The target was a metal uptake system lipoprotein from Bacillota.

Target sequence: MNVKEQKAYIKEGSNTIYTMMISSGLDQTKDDATPKGSFYVEPERGEWFFSEGYQEGAEYWVSWKNHGEFLFHSVPMTKDQKVIKTEAEKLGTKASHGCIRLTIPDAKWVFENIPEHTKVVIS

Starting antibody Fv, with VH and VL each numbered sequentially: VH: QVQLQQPGAELVKPGASVKVSCKASGYTNTSYFMYWVKQRPGQGLEWIGRILTNDDVTNYNQKFKGKATLTVDKSSSTAYMQLSSLTSEDSAVYYCAIGEVGLFPSMKYWGQGTSVTVSS VL: DIVMTQSQKFMSTSVGDRVSVTCKASQNVNIFFAWYQQKPGQSPKALIYSASKRYSGVPDRFTGSGSGTDFTLTISNVQSEDLAEYFCQQSLNGLVTFGAGTKLELK

Structure prediction before any mutation:
């Protein structure tokens, strides 16, 4: 994943087989930054979650740092699981609180196809 | 309003097992962590483990592996902690607590506690 | 295991005072850190998450600060209802440990 370009590259070996448009953290404070380095997909994942603090939820979340804290997930949604259009329109720019936002189809693909222990490189 | 319902007390004999329930109500999130915490009289808090409620992924404090077993019944929104081979050291209040998935995995909502007493 | 040390078991204060409860981690826990309040006969109550963020409904006189290994909970303008035991907690790598607690008492 490349935070400057706001893209995630799905690789098989050294070959990029798919490119996803993403949004990473805002980088305006230490609390909003997406961590950089090498990580691995963790066991925790699910079809839905909701954050009461941010009043945002998302679908198809997959953990990659701190066991349920830093996630890949869909564009943000309301408590009623409706896309928040103003946040979804930010996709491709730094917009999150540290997690990695994906389109709903891309989040679903990651959730269904990327196994635990898959290497995640954030640069 | 989020509420975690636990039984108030359990009286058990040494060597037996006990299964403590924790039913979540008013919480609309379908993916969350259920934490379990032990507190002996006059003592601090001790983390036992947690379970992700949508797929049963667990993390245990190493001290409680073999002592505690965490499970979830999704259909009733009820988490369970089973304590085995009980001794007097297991006499304590046991809390369940909900933590969110995402950037806030802290124990936000707490049950009122179950007092487990192990006596001959 | 990451050990969380609250060096003072008891702290005496008066209503209206400013008091700071400290907690030291044996390893760098970044901001994966929280504070809880517990009054006698009650469940713990969450105060601070991510080292410095207040939960909704927590009065703004409660302030969390620090990162890494050294953390502080500051209570400005102490009220009688703040007299309780305070526990720190780390959650790095999905593993949780608590400090031993600090009881806040009236002088």
């Amino acid at each position: 994943m490349n935070v400057k370009e706001q893209k995630a590259y799905i690789k098989e070996g050294s070959n990029t087989i798919y490119t996803m448009m993403i949004s990473s953290g805002l980088d305006q404070t230490k609390d909003d930054a997406t961590p950089k380095g090498s990580f691995y997909v963790e066991p925790e994942r699910g079809e839905w979650f909701f954050s009461e603090g941010y009043q945002e939820g998302a679908e198809y979340w997959v953990s990659w740092k701190n066991h349920g804290e830093f996630l890949f997930h869909s564009v943000p949604m309301t408590k009623d699981q409706k896309v928040i259009k103003t946040e979804a329109e930010k996709l491709g720019t730094k917009a999150s609180h540290g997690c990695i936002r994906l389109t709903i189809p891309d989040a679903k693909w990651v959730f269904e196809n990327i196994p635990e222990h898959t290497k995640v490189v954030i640069s | 309003q989020v509420q975690l319902q636990q039984p108030g007390a359990e009286l058990v004999k040494p060597g037996a097992s006990v299964k403590v329930s924790c039913k979540a109500s008013g919480y609309t999130n379908t993916s969350y962590f259920m934490y379990w915490v032990k507190q002996r009289p006059g003592q601090g808090l001790e983390w036992i483990g947690r379970i992700l409620t949508n797929d049963d992924v667990t993390n245990y404090n190493q001290k409680f592996k073999g002592k505690a077993t965490l499970t979830v019944d999704k259909s009733s929104s009820t988490a369970y902690m089973q304590l085995s081979s009980l001794t007097s050291e297991d006499s304590a209040v046991y809390y369940c607590a909900i933590g969110e998935v995402g950037l806030f995995p802290s124990m936000k909502y707490w049950g009122q506690g179950t007092s487990v007493t192990v006596s001959s | 295991d990451i050990v969380m040390t609250q060096s003072q078991k008891f702290m005496s204060t008066s209503v209206g005072d400013r008091v700071s409860v400290t907690c030291k981690a044996s390893q760098n826990v970044n901001i994966f850190f929280a504070w809880y309040q517990q009054k006698p006969g009650q469940s713990p109550k969450a105060l601070i998450y991510s080292a410095s963020k207040r939960y909704s409904g927590v009065p703004d006189r409660f302030t969390g600060s620090g990162s890494g290994t050294d953390f502080t909970l500051t209570i400005s303008n102490v009220q009688s209802e703040d007299l309780a035991e305070y526990f720190c907690q780390q959650s790095l790598n999905g593993l949780v440990t608590f400090g031993a607690g600090t009881k806040l008492e009236l002088k």

All structures and binding effects described here were predicted computationally, and none is an experimental finding.

In round 1, for the VH F104H+Y109S variant, predicted affinity rose relative to the starting design. VH His104 kept the packing of the original phenylalanine against target Tyr54 and added a hydrogen bond to target Ser51, suggesting that a polar ring suited this site. VH Ser109 gave up the tyrosine's contacts with target Glu52, while VH Glu100 lost a potentially repulsive approach to that same acid. Both mutations were carried forward, their separate contributions unresolved.

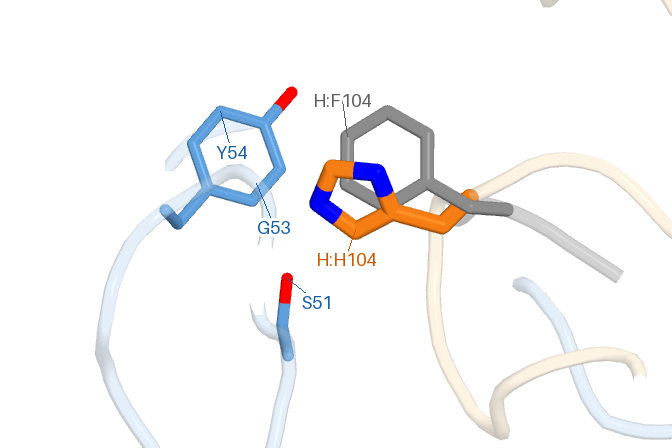
VH F104H beside target Ser51, Gly53 and Tyr54, with the old side chain in gray, the new one in orange and target residues in blue. In every panel, a dashed line is a polar contact in that particular model; the text goes by what most predictions agree on, which may be fewer bonds.

In round 2, VH F33W+E100G was predicted to be a weaker binder than the best design so far. VH Trp33 still touched target Glu44 but no longer Gly68, and VH Gly100 lost the glutamate's packing on target Ser51 and hydrogen bond to the Glu52 backbone. The salt bridge from VH Arg50 to target Glu44 also disappeared, perhaps disturbed by the larger ring.

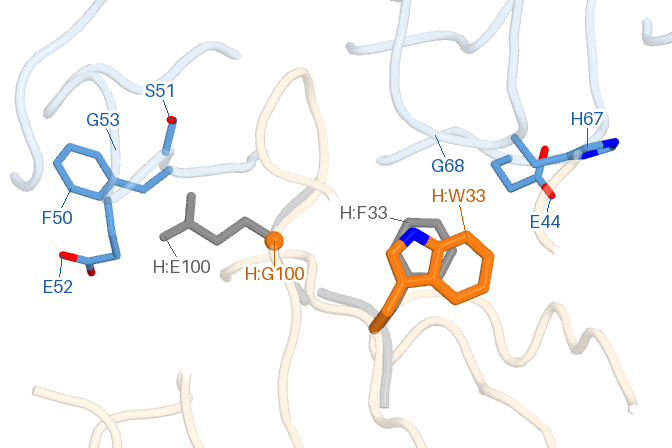
VH F33W+E100G with target Glu44, Ser51, Glu52 and Gly68.

The VH E100Y+H104L variant of round 3 probably bound less well, according to the model. VH Tyr100 lay against target Glu52 without the backbone hydrogen bond, and VH Leu104 touched target Gly53 instead of Ser51 and Tyr54. Trading two hydrogen bonds for simple packing may have been the cost.

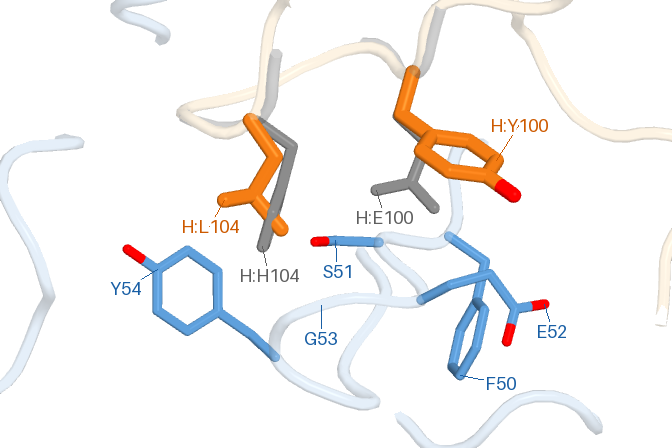
VH E100Y+H104L along target Phe50 to Tyr54.

In round 4, the expected effect of VH N29S + VL G94S was weaker binding. Both positions had only grazed the target. VH Ser29 now met target Phe49 and Phe50, hydrogen bonding to the latter's backbone, and VL Ser94 met target His67. A backbone hydrogen bond from VL Ser91 to target Asn66 was lost, but the contacts did not clearly explain the decline.

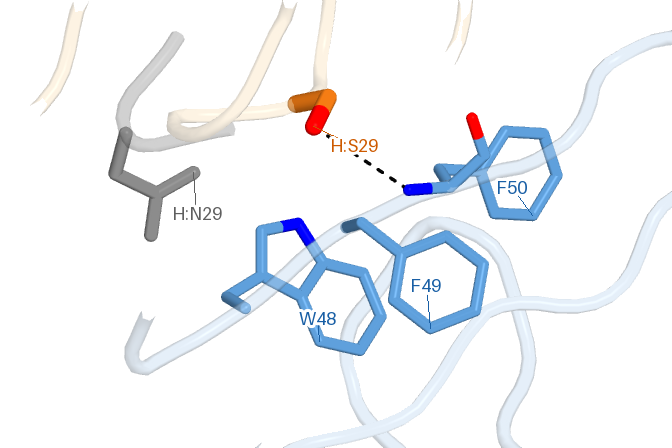
VH N29S near target Trp48, Phe49 and Phe50, with the old binder superimposed on the new pose.

With VH V101L+L103I in round 5, predicted affinity was severely compromised. VH Val101 had sat against a hydrophobic cluster of target Phe49, Trp61 and Leu71; the longer leucine reached Gly68 in place of Leu71, possibly a poorer fit. VH Ile103 kept target His97 but exchanged Glu69, Phe70 and Cys99 for Tyr54. The hydrogen bond between the backbones of VH Ser31 and target Trp48 also broke.

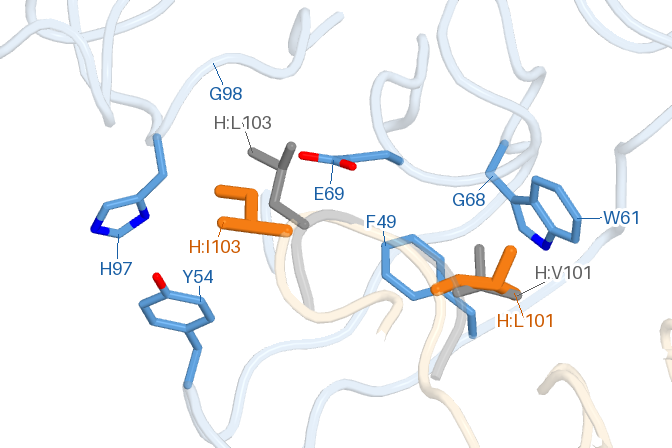
VH V101L+L103I among target Phe49, Tyr54, Trp61, Gly68 and His97.

For VH T53S+L103P in round 6, computed affinity rose above that of the best design so far. VH residue 53 made no stable target contact before or after. VH Pro103 rested on target Tyr54, giving up the leucine's contacts with Glu69, Phe70, His97 and Cys99, and VL Ile31 gained packing against target Lys30 and Asp31. Proline may have steadied the CDR-H3 loop in a useful shape, although its effect was not isolated. Both mutations were carried forward.

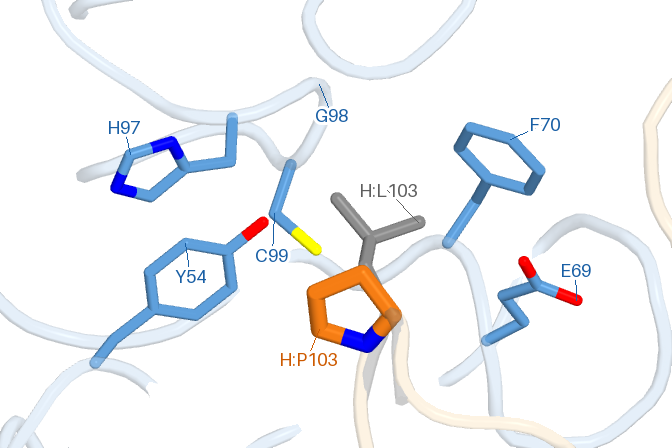
VH L103P with target Tyr54, Glu69, Phe70, His97 and Cys99.

As a variant of this new design, VH E100Q + VL S91P was a weaker predicted binder in round 7. VH Gln100 preserved the glutamate's contacts and added packing on target Glu52, while VL Pro91 lost only a marginal contact with target Asn66. These changes left the result unexplained; the missing charge or proline's backbone constraint could have mattered.

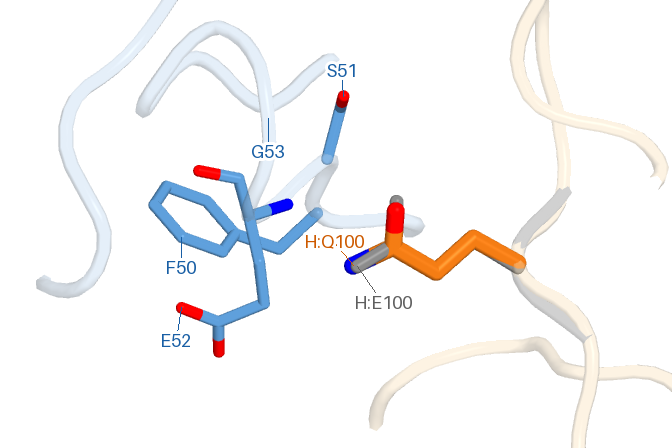
VH E100Q beside target Phe50 to Gly53.

In round 8, VH E100V + VL K53N was modelled as likely to bind worse. VH Val100, short and nonpolar, lost hold of target Ser51 and Glu52. VL Asn53 made a hydrogen bond to target Asp31 where lysine had supplied packing and a salt bridge. Either loss could have contributed.

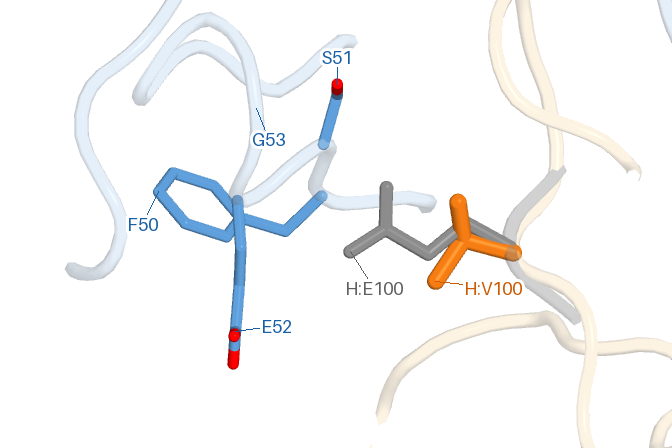
VH E100V beside target Phe50 to Gly53.

The computed effect of VH G102L + VL S91T in round 9 was that binding weakened. VH Leu102 reached target Phe49, Tyr54, Glu69, Leu71 and Cys99, but its backbone bonded to target Ser51 instead of Gly68. VL Thr91 remained peripheral. VH Phe33, Arg50 and His104 each lost packing, suggesting that the added bulk displaced other parts of the interface.

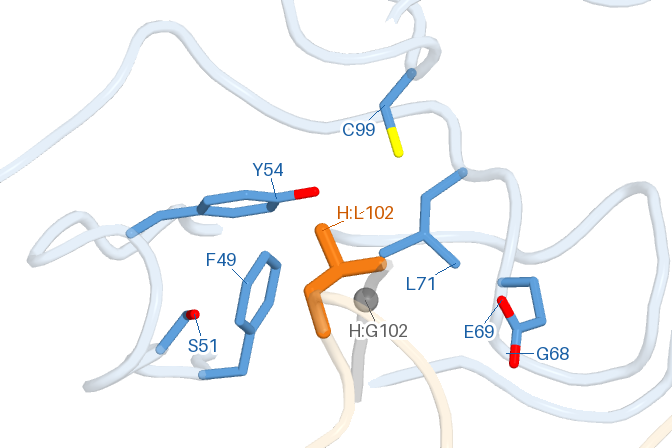
VH G102L among target Phe49, Ser51, Tyr54, Gly68 and Leu71.

For VH F33Y+P105G in round 10, modelled affinity was greatly reduced. VH Tyr33 retained target Glu44 and Gly68 and added a hydrogen bond to the backbone of target His67, although VH Arg50 stopped packing against that histidine. VH residue 105 had no lasting target contact in either form. So large a drop was not evident from the contacts, and may have reflected a looser CDR-H3 once glycine replaced proline.

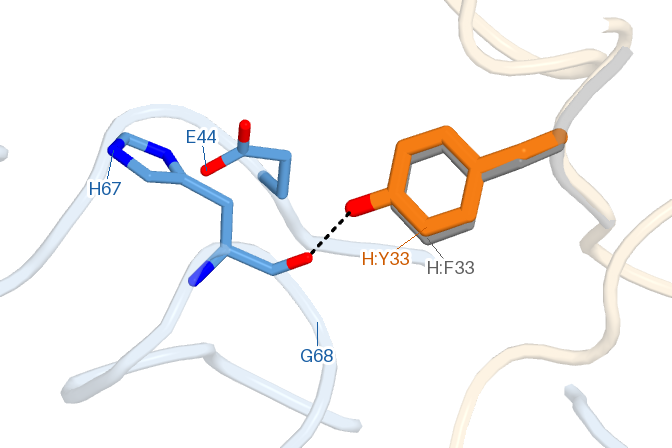
VH F33Y with target Glu44, His67 and Gly68.

For the VH T30Y+V101L variant in round 11, predicted affinity fell. VH Tyr30 lay against target Trp48 and Phe50 but gave up the threonine's hydrogen bond to the Phe50 backbone. VH Leu101 again traded target Leu71 for Gly68. Elsewhere, VL lost contacts with target Lys30 and its salt bridge to Asp31.

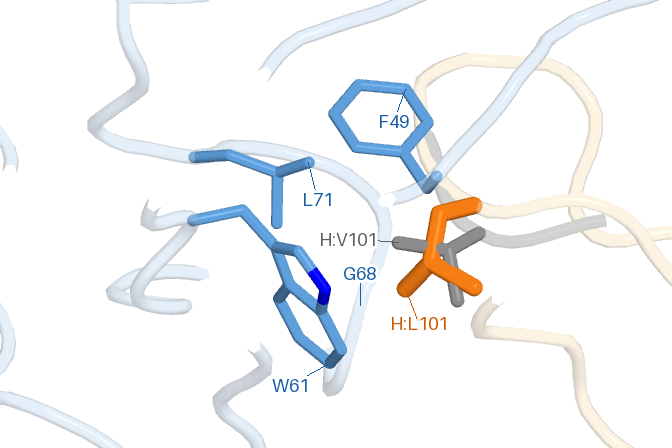
VH V101L among target Phe49, Trp61, Gly68 and Leu71.

In round 12, VL N30D+I31R was predicted to be about as effective a binder as the best design so far. VL Arg31 formed a salt bridge with target Asp31 in place of the isoleucine's packing on Lys30 and Asp31, and VL Asp30 merely brushed target Lys65. VL Ser91 regained its hydrogen bond to target Asn66, while VL Ser67 lost one to target Lys30. Gains and losses apparently balanced, and the mutations were not kept.

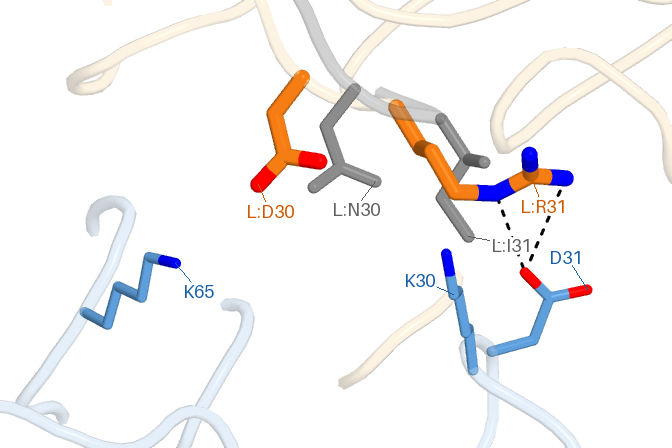
VL N30D+I31R near target Lys30, Asp31 and Lys65.

The VH E100Y+V101I variant of round 13 was expected to bind less tightly. VH Ile101 preserved the valine's contacts with target Phe49, Trp61 and Leu71, whereas VH Tyr100 again lost target Ser51 and the hydrogen bond to the Glu52 backbone. This pointed toward the tyrosine without clearing the isoleucine.

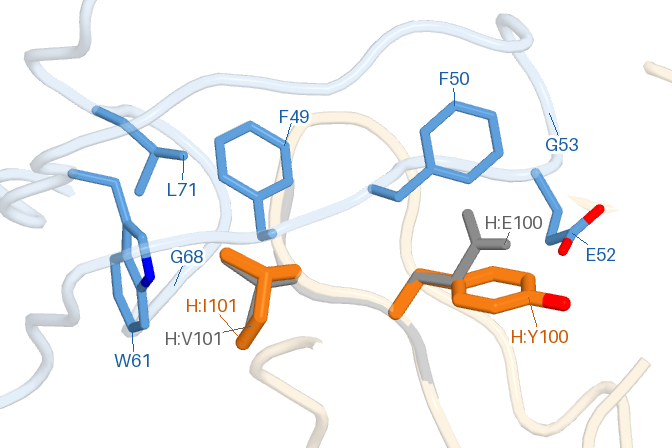
VH E100Y+V101I with target Phe49, Glu52, Trp61 and Leu71.

In round 14, the predicted effect of VH R50K+L52Y was weaker binding. VH Lys50 kept the hydrogen bond to the target His67 backbone but not the salt bridge to Glu44, suggesting that positive charge was insufficient without arginine's reach and shape. VH Tyr52 retained target Trp61 but lost Glu44, and VH Ser31 lost its contacts with Trp61.

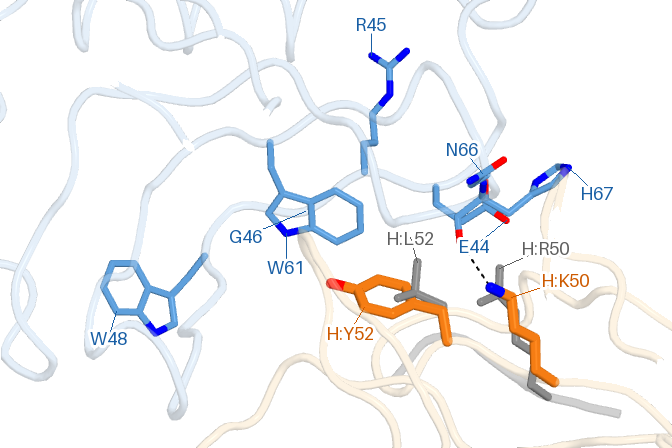
VH R50K+L52Y with target Glu44, Trp61 and His67.

With VH V57E + VL N93G in round 15, computed affinity was compromised. VH Glu57 still lay against target Pro43 and Glu44, and VL Gly93 kept the backbone hydrogen bond to target Asn66. No lost contact explained the result, but placing a carboxylate next to target Glu44 may have caused repulsion.

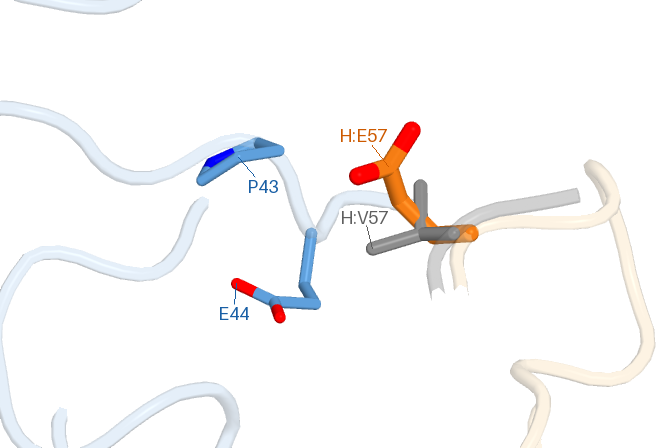
VH V57E beside target Pro43 and Glu44.

For VH S31L+R50T in round 16, modelled affinity fell below that of the best design so far. VH Leu31 touched target Gly46 and Trp61 but lacked the serine's hydrogen bonds to Trp48 and Trp61. The short VH Thr50 reached neither target Glu44 nor His67. Losing these polar anchors plausibly accounted for the decline.

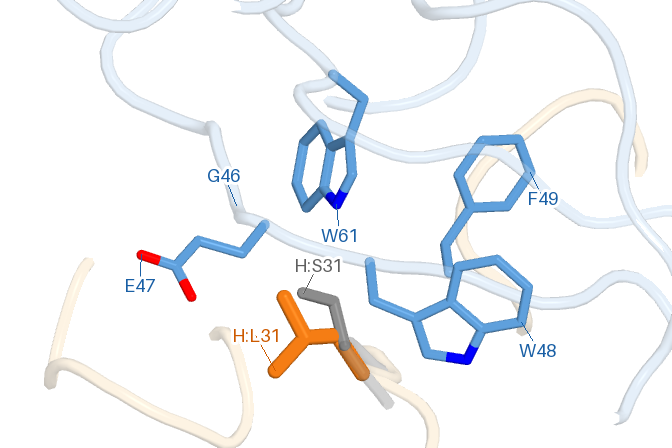
VH S31L near target Gly46, Trp48 and Trp61.

In round 17, VH G102S+P103H was a roughly equal predicted binder. Unlike the earlier leucine, VH Ser102 kept the backbone hydrogen bond to target Gly68 while touching Phe49 and Leu71. VH His103 retained target Tyr54 and added Ser51 and His97, but VH His104 lost Tyr54, perhaps offsetting the gains. Neither mutation was kept.

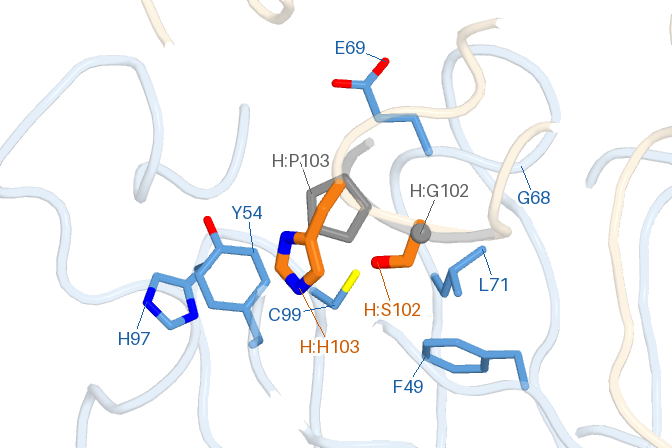
VH G102S+P103H among target Phe49, Tyr54, Gly68, Leu71 and His97.

The best design overall came from round 6 and carried VH T53S+L103P+F104H+Y109S with an unchanged VL. It was predicted to bind far better than the starting design, through a confidently modelled interface.

Final sequence: VH: QVQLQQPGAELVKPGASVKVSCKASGYTNTSYFMYWVKQRPGQGLEWIGRILSNDDVTNYNQKFKGKATLTVDKSSSTAYMQLSSLTSEDSAVYYCAIGEVGPHPSMKSWGQGTSVTVSS VL: DIVMTQSQKFMSTSVGDRVSVTCKASQNVNIFFAWYQQKPGQSPKALIYSASKRYSGVPDRFTGSGSGTDFTLTISNVQSEDLAEYFCQQSLNGLVTFGAGTKLELK

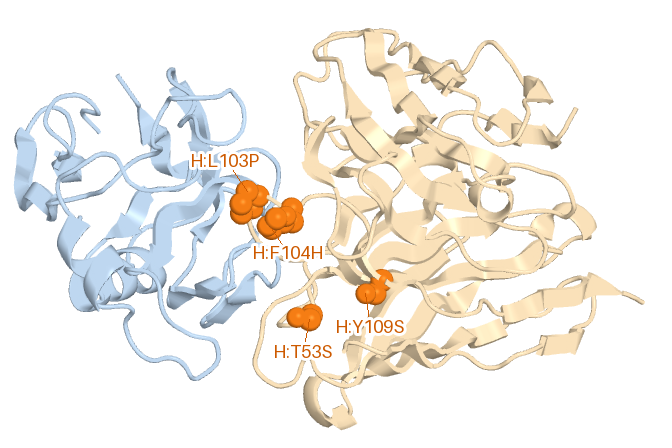
The final complex, with the target in pale blue, the binder in pale orange and side chains that differ from the start as orange spheres.

Because mutations were tested in pairs, preferences at single positions remained inferences. In CDR-H3, the predictions favored VH Glu100 against target Ser51 and the Glu52 backbone, a compact hydrophobic VH Val101 against target Phe49, Trp61 and Leu71, and a small residue at VH 102 that preserved the backbone bond to target Gly68. They also favored VH Pro103 and the hydrogen-bonding ring of VH His104 beside target Tyr54, with VH Pro105 retained.

Around this loop, the preferred arrangement placed small hydroxyl side chains at VH 30 and 31 along the target strand bearing Trp48 and Phe50. VH Arg50 paired with target Glu44, flanked by nonpolar VH Phe33, Leu52 and Val57. VL Lys53 paired with target Asp31, and VL Phe32 covered target Glu69 and Phe70. The predictions argued against extra bulk at VH 31, 33, 52, 101 or 102, an acid facing target Glu44, and giving up hydrogen bonds to the target backbone in exchange for more packing.